The target is a flavodoxin from the unclassified Parcubacteria group. Its binding site combines several loops rich in glycine and serine with a neighboring, largely hydrophobic helix.

Target sequence: MKKGIIIYMSKYGSTKQYADWLSEDTYFKAVDANDPEVLVDLKNAEMVIFGGWFRAGKPTIASWIKKHWPDIQGKKVILYSTGGSMPEEQERQRGFVAAFPDESMRNIIHYFPVGGRVDISRAKFFDRLVLKIVMMVKFKDPEERKRRMEGVQDHVNRKYLDPILKAIKELWEK

Starting minibinder, 65 residues: MQSEEFDYYVGIAYNYVKKRYRKLKKEGKTDSPEFKRLKSILEQMVKNYAHDEEMLQMGLGVLNE

Modelled complex:
Amino acid sequence: MKKGIIIYMSKYGSTKQYADWLSEDTYFKAVDANDPEVLVDLKNAEMVIFGGWFRAGKPTIASWIKKHWPDIQGKKVILYSTGGSMPEEQERQRGFVAAFPDESMRNIIHYFPVGGRVDISRAKFFDRLVLKIVMMVKFKDPEERKRRMEGVQDHVNRKYLDPILKAIKELWEK
Amino acid sequence: MQSEEFDYYVGIAYNYVKKRYRKLKKEGKTDSPEFKRLKSILEQMVKNYAHDEEMLQMGLGVLNE
Repeated sequence: MKKGIIIYMSKYGSTKQYADWLSEDTYFKAVDANDPEVLVDLKNAEMVIFGGWFRAGKPTIASWIKKHWPDIQGKKVILYSTGGSMPEEQERQRGFVAAFPDESMRNIIHYFPVGGRVDISRAKFFDRLVLKIVMMVKFKDPEERKRRMEGVQDHVNRKYLDPILKAIKELWEK
Repeated sequence: MQSEEFDYYVGIAYNYVKKRYRKLKKEGKTDSPEFKRLKSILEQMVKNYAHDEEMLQMGLGVLNE
């Protein structure tokens, strides 16, 4: 029986949503990277799917992957990341390269950027001030400024998992 | 808020606030309410958004010019 695991970093975000969807589609157990038993589950798996979000130009789980690389490097490895930019933008690939400058790691890790969610309605007071400054700088139309301050910027979509599901099938065949 | 889009927004706001701060300082308007507000915003941006020592020292450098 082929055994896989999903290891994600997320508290309340879209990274966990993608992990839950992947778990439904693959039957892999989804585990938070901070779970005390995660390393036992990792050692028992032949495939691992990592999930994180983009922070400071890099996927958040990258340091965790590098710290535990001896336990990971012999497995089939997939990484997805959510972020504020669209998945197609070059900054996603630049962030992957920046996070993993070692080419041997990049050749093992199959990276898939996915759409993320920013919930502006939950921003705290100072974050909202920052956003108001940005809207003033970027947009001249007061109605557009208001609309952008009132909503959730939601690009989360299950379709972004289709290439990942295909990659799982292909990696199992190798 | 933990997203690349918000980090991008912080950069835009920082550059705008920094430009205004430096302009008023060069004009000698450091006692103005606008300058004091801009200084406070910069201080808070450094405090809330610098996530490593290099970013922190960069922000403190601007404030100490």

All structures are computed models, and the binding outcomes are predicted from them rather than measured. Every swap is made in the binder, and each trial is compared with the reference, the best design so far. Target residues are labeled as such.

Trial 1 combines p.Tyr9Glu, p.Ala13Gly and p.Asn48Gln. In the binder's first helix, Tyr9 rests against target Leu131 and Val134, and Ala13 against target Ile133; Asn48, in the second, grazes target Phe126. Computed binding goes down sharply, and no reliable pose emerges. Charge beside a hydrophobic patch and a helix-loosening glycine are both plausible causes.

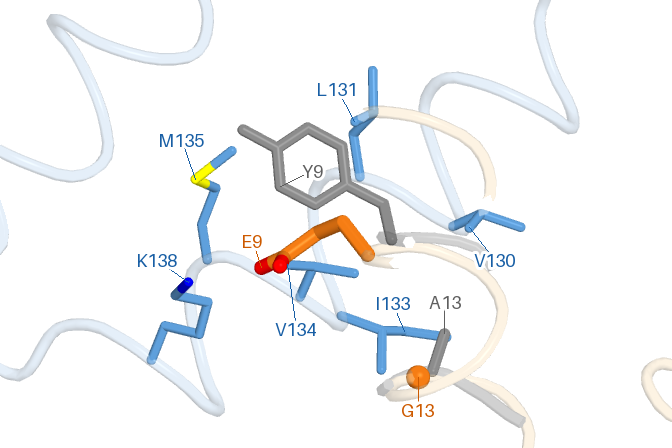
Swaps p.Tyr9Glu and p.Ala13Gly, old side chains gray and new orange, with target Leu131, Ile133 and Val134 in blue. Here and below, any dashes link polar atoms that lie close in one sampled model; the text follows the consensus of the predictions, so the two can differ.

Trial 2 makes p.Gln2Glu, p.Glu4Met and p.Tyr9Ser. Gln2, in the opening loop, has no steady partner, Glu4 brushes target Phe54, and Tyr9 covers the hydrophobic patch. The variant ranks worse and cannot be placed confidently. Losing the aromatic ring may contribute.

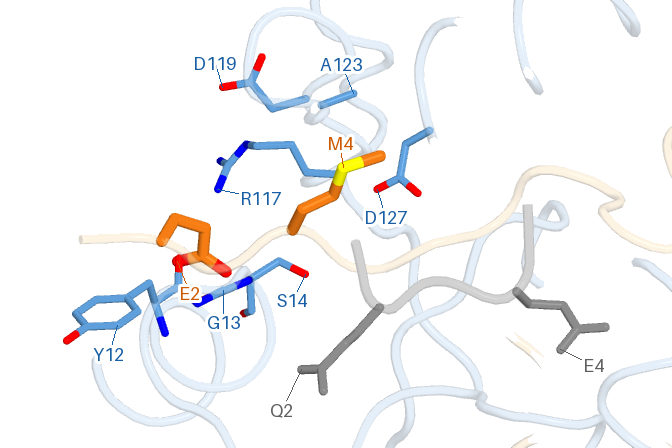
Swaps p.Glu4Met and p.Gln2Glu with target Tyr12, Arg117 and Asp127.

Trial 3 introduces p.Ala13Ile, p.Val17Asp and p.Tyr49Met. Ala13 and, faintly, Val17 meet target Ile133, while Tyr49 contacts target Phe126 and Val130 and hydrogen-bonds to target Asp127. The calculation strongly disfavors the set, leaving its pose uncertain. Crowding, misplaced charge or the missing hydroxyl could be responsible.

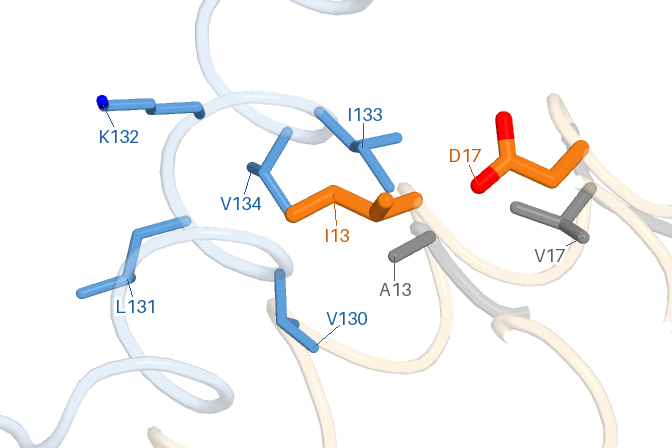
Swaps p.Ala13Ile and p.Val17Asp with target Val130, Ile133 and Val134.

Trial 4 tests p.Gln2Phe alone, replacing a glutamine without steady contacts. It is predicted to boost binding greatly and becomes the reference. Phe2 lies against target Asp127, Glu4 gains hydrogen bonds to target Gly13 and Trp53, and Glu5 reaches target Thr82, although Met1 loses packing. The benefit may come from resettling this whole segment.

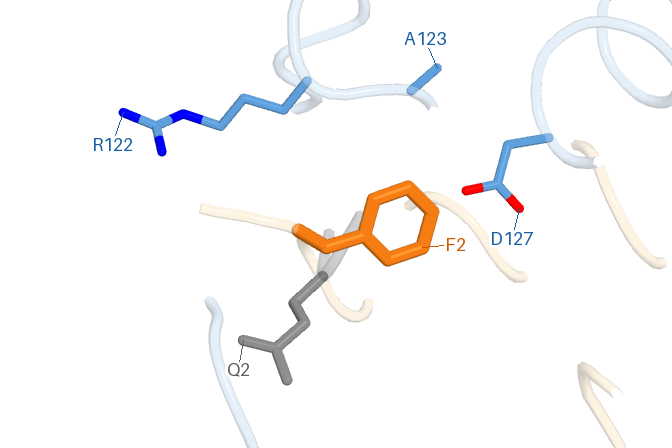
Swap p.Gln2Phe with target Arg122, Ala123 and Asp127.

Trial 5 applies p.Ser3Asp, p.Lys39Arg and p.His51Gln. Ser3 hydrogen-bonds to the backbone of target Arg117, Lys39 has no steady partner, and loop residue His51 grazes target Lys11. The design ranks far worse. Gln51 and Asp7 engage target Arg55, but Asp3 makes only glancing contacts, and Glu5 also loses its bond to target Arg117. Those lost backbone bonds may outweigh the gains.

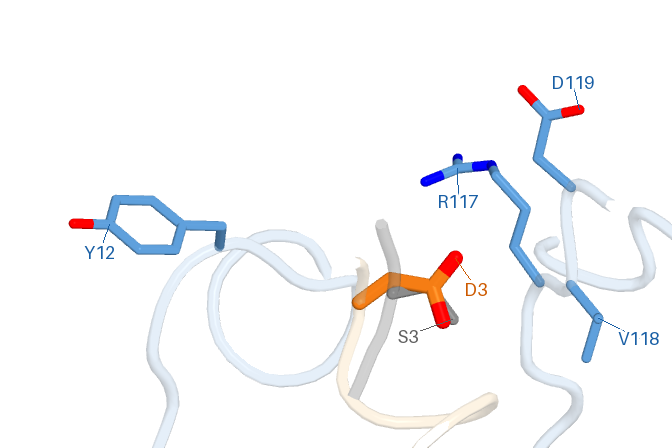
Swap p.Ser3Asp with target Tyr12, Arg117 and Asp119.

Trial 6 makes only p.Ala13Val, where alanine nestles against target Val130 and Ile133. This is predicted to be very harmful, and no dependable pose results. Branched valine probably fits both the tight space and the helix less well.

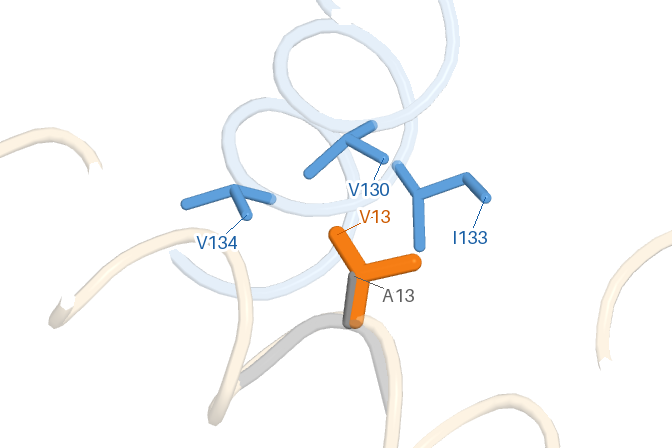
Swap p.Ala13Val with target Val130, Ile133 and Val134.

Trial 7 joins p.Glu4Ile, p.Tyr9Glu and p.Asn48Gln. Glu4, early in the first helix, now hydrogen-bonds along the target loop from Ser10 to Thr15. Tyr9 touches target Val118, Leu131, Val134 and Gln153, and Asn48 meets target Phe126. Computed binding falls steeply, with no clear placement. Likely liabilities are a hydrocarbon in a polar pocket and a charge on a hydrophobic surface.

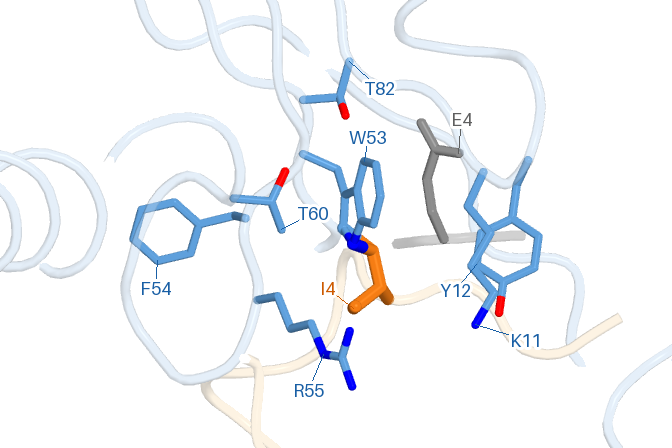
Swap p.Glu4Ile with target Lys11, Tyr12 and Trp53.

Trial 8 tests p.Glu4Leu by itself. The glutamate bonds to the hydroxyls of target Ser10 and Thr15 and the backbone of target Lys11, Tyr12, Gly13 and Thr15. The swap is heavily disfavored by the calculation, and the pose is unresolved. The loop appears to cradle a carboxylate, whose hydrogen bonds leucine cannot reproduce.

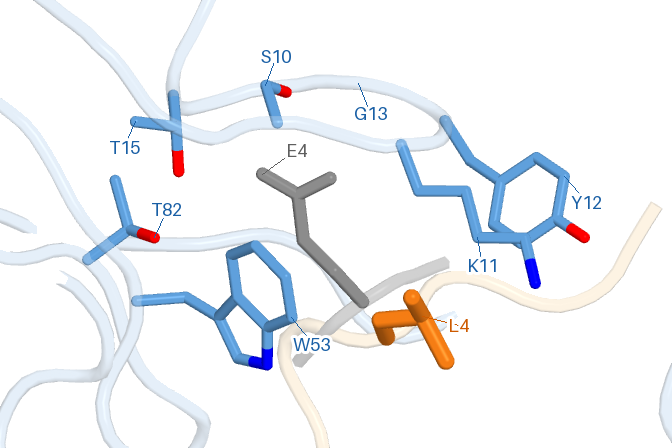
Swap p.Glu4Leu with target Ser10, Gly13 and Thr15.

Trial 9 comprises p.Glu5Lys, p.Tyr8Glu and p.Asp52Arg. Glu5 hydrogen-bonds to target Ser14 and Arg117, Tyr8 lies against target Gly84, Ser85 and Glu91, and Asp52 forms a salt bridge with target Arg55. Together the swaps are predicted to diminish binding severely, and the binder finds no settled position. Charge mismatch is plausible at all three sites.

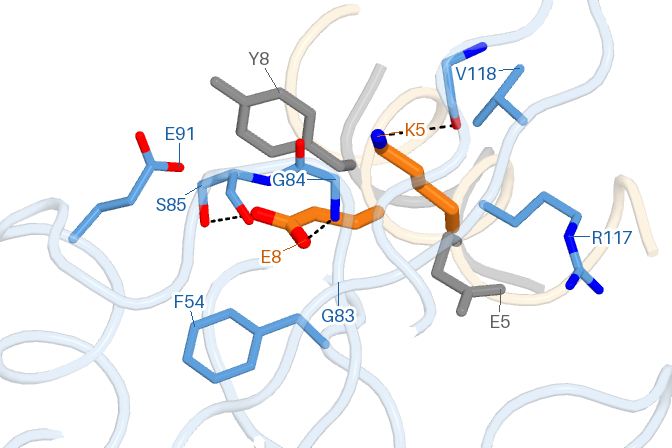
Swaps p.Glu5Lys and p.Tyr8Glu with target Gly84, Glu91 and Arg117.

Trial 10 brings p.Asp31Asn, p.Arg37Lys and p.His51Thr. Asp31, in a loop, and Arg37, in the second helix, lack steady contacts, while His51 skims target Lys11. Computed binding goes up, and all three swaps enter the reference. Target Arg55 gains hydrogen bonds with Thr51 and the Tyr49 backbone, plus a salt bridge with Asp7. This network may help, though the same bridge did not rescue trial 5.

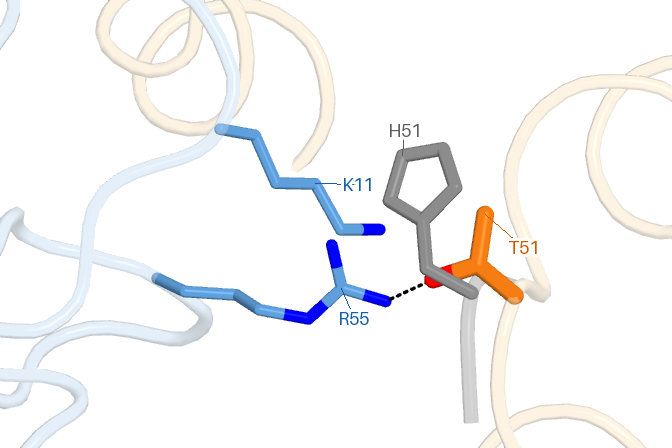
Swap p.His51Thr with target Lys11 and Arg55.

Trial 11 is the single swap p.Glu5Trp. Besides its hydrogen bonds, Glu5 fits against target Thr82, Gly83 and Gly116. The variant ranks much worse. Trp5 lies instead along target Arg117 to Ile120 and Leu131, and Phe2 loses packing. The bulky ring seemingly cannot occupy the polar niche and displaces its neighbor.

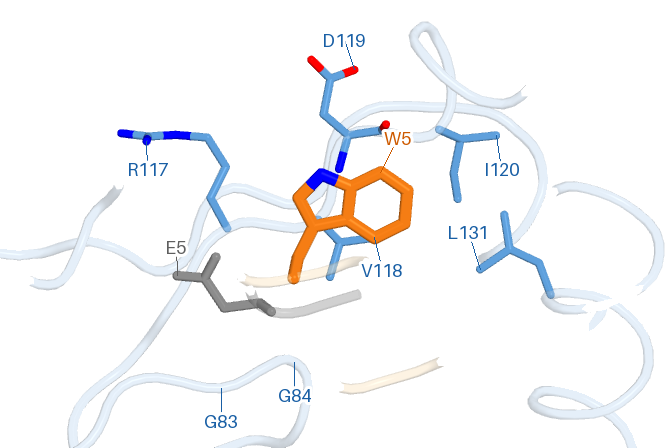
Swap p.Glu5Trp with target Val118, Ile120 and Leu131.

Trial 12 groups p.Glu5Arg, p.Gln44Trp and p.Asn48Met. Glu5 fills that niche, while Gln44 and Asn48 flank target Phe126. The combination is predicted to be highly harmful and yields no trustworthy pose. Charge reversal at position 5 is a likely contributor, though not isolated.

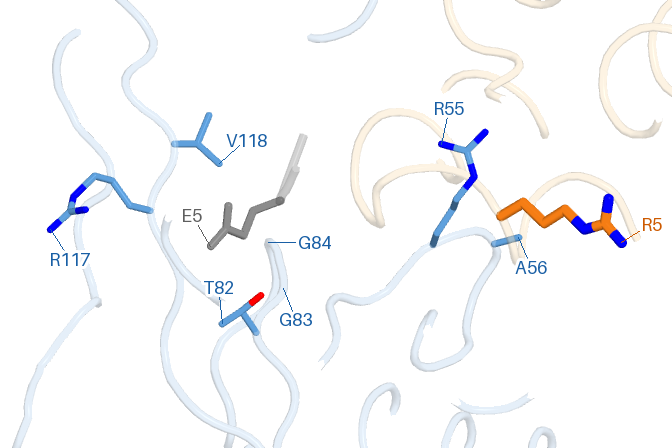
Swap p.Glu5Arg with target Thr82, Gly83 and Arg117.

Trial 13 makes p.Phe2Gln, p.Tyr14His and p.Gly59Ala. Phe2 contacts target Val118, Asp119, Arg122, Ala123 and Asp127; Tyr14 and Gly59, in the first and third helices, have no steady partners. The set is favored by the calculation and becomes the reference. The restored Gln2 touches the target only lightly, Glu5 gains bonds to the backbone of target Ser14 and Gly84, and Asp7 loses its salt bridge. Alanine may stabilize the third helix, but the contacts do not explain why phenylalanine is now dispensable.

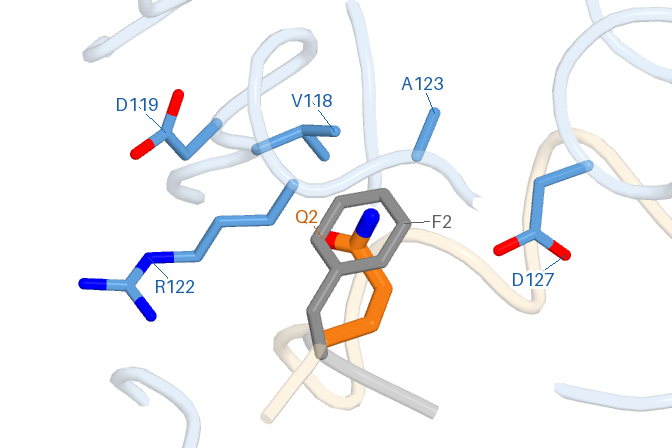
Swap p.Phe2Gln with target Val118, Arg122 and Asp127.

Trial 14 combines p.Glu5Arg, p.Phe6Ala and p.Ile41Glu. Glu5 holds its polar niche, Phe6 presses on target Asp127, Val130 and Leu131, and Ile41 meets target Leu129. Computed binding drops sharply, with no convincing arrangement. Lost hydrophobic packing probably compounds the charge reversal.

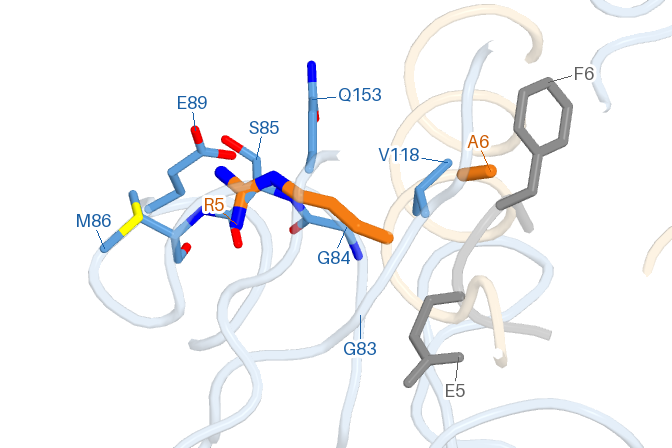
Swaps p.Glu5Arg and p.Phe6Ala with target Gly83, Gly84 and Val118.

Trial 15 introduces p.Gln2Glu, p.Asp7Glu and p.Thr51His. Gln2 and Thr51 now make only glancing contacts, whereas Asp7 hydrogen-bonds to target Trp53 and touches target Arg55. The design ranks far worse. Glu2 merely brushes target Tyr12, Glu7 skims target Arg55 and Ala56, His51 has no steady partner, and Glu4 loses hold of target Gly13. The longer acid at position 7 may fit poorly.

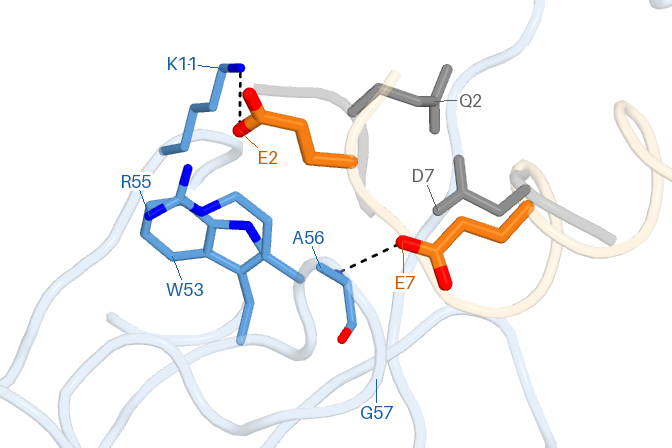
Swaps p.Asp7Glu and p.Gln2Glu with target Trp53, Arg55 and Ala56.

Trial 16 applies p.Met1His, p.Glu4Ile and p.Gln44Tyr. The old residues contact target Tyr12, the target Ser10 loop and target Phe126, respectively. The calculation strongly disfavors this variant and gives no firm pose. Given trial 8, losing the carboxylate could suffice.

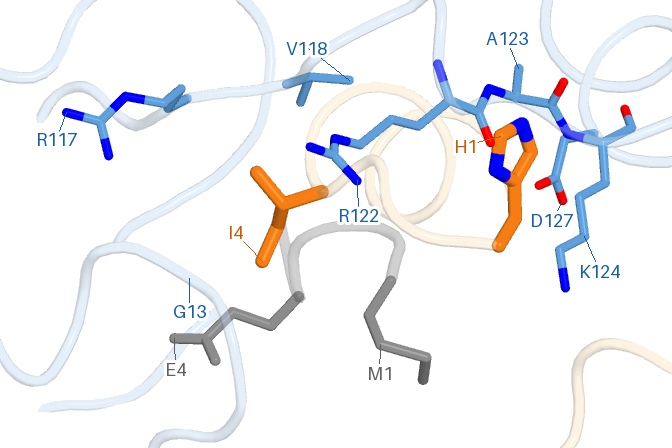
Swaps p.Glu4Ile and p.Met1His with target Gly13, Arg117 and Ala123.

Trial 17 tests p.Glu4Gln, p.Val17Pro and p.Tyr49Ala. Glu4 sits in its cradle, Val17 grazes target Ile133, and Tyr49 engages target Phe126, Asp127 and Val130. The swaps are predicted to diminish binding greatly, and placement is uncertain. The effects of lost charge, a helix-breaking proline and a missing ring cannot be separated.

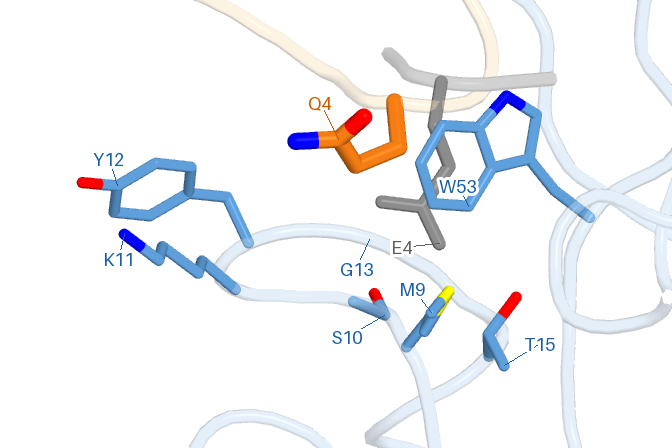
Swap p.Glu4Gln with target Ser10, Thr15 and Trp53.

The best design is that of trial 13, which ranks far better than the start: MQSEEFDYYVGIAHNYVKKRYRKLKKEGKTNSPEFKKLKSILEQMVKNYATDEEMLQMALGVLNE

It carries p.Tyr14His, p.Asp31Asn, p.Arg37Lys, p.His51Thr and p.Gly59Ala. None of these residues makes steady contact in its confidently modeled interface, so their collective benefit may be indirect.

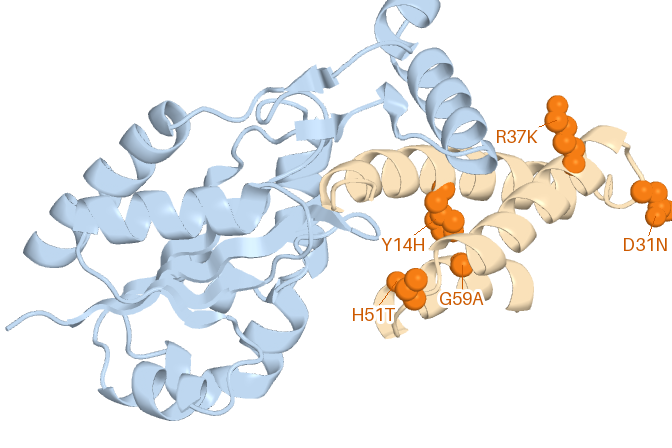
The whole final complex, target pale blue and binder pale orange, with side chains that differ from the start as orange spheres.

The predictions favor a binder that offers acids to the target's loops and hydrophobic side chains to its helix. Single swaps give the clearest support for glutamates at binder positions 4 and 5 and a small alanine at 13. Contacts and combined swaps also suggest keeping aromatic Phe6, Tyr8, Tyr9, Tyr16 and Tyr49, nonpolar Ile41 and Met45, short hydrogen-bonding Ser3 and Asp7, and acidic Asp52 and Glu54 beside target Arg55. The calculations argue against hydrophobic or positive replacements for the paired glutamates, extra bulk at position 13, and charges facing the hydrophobic stretch from target Leu129 to Val137.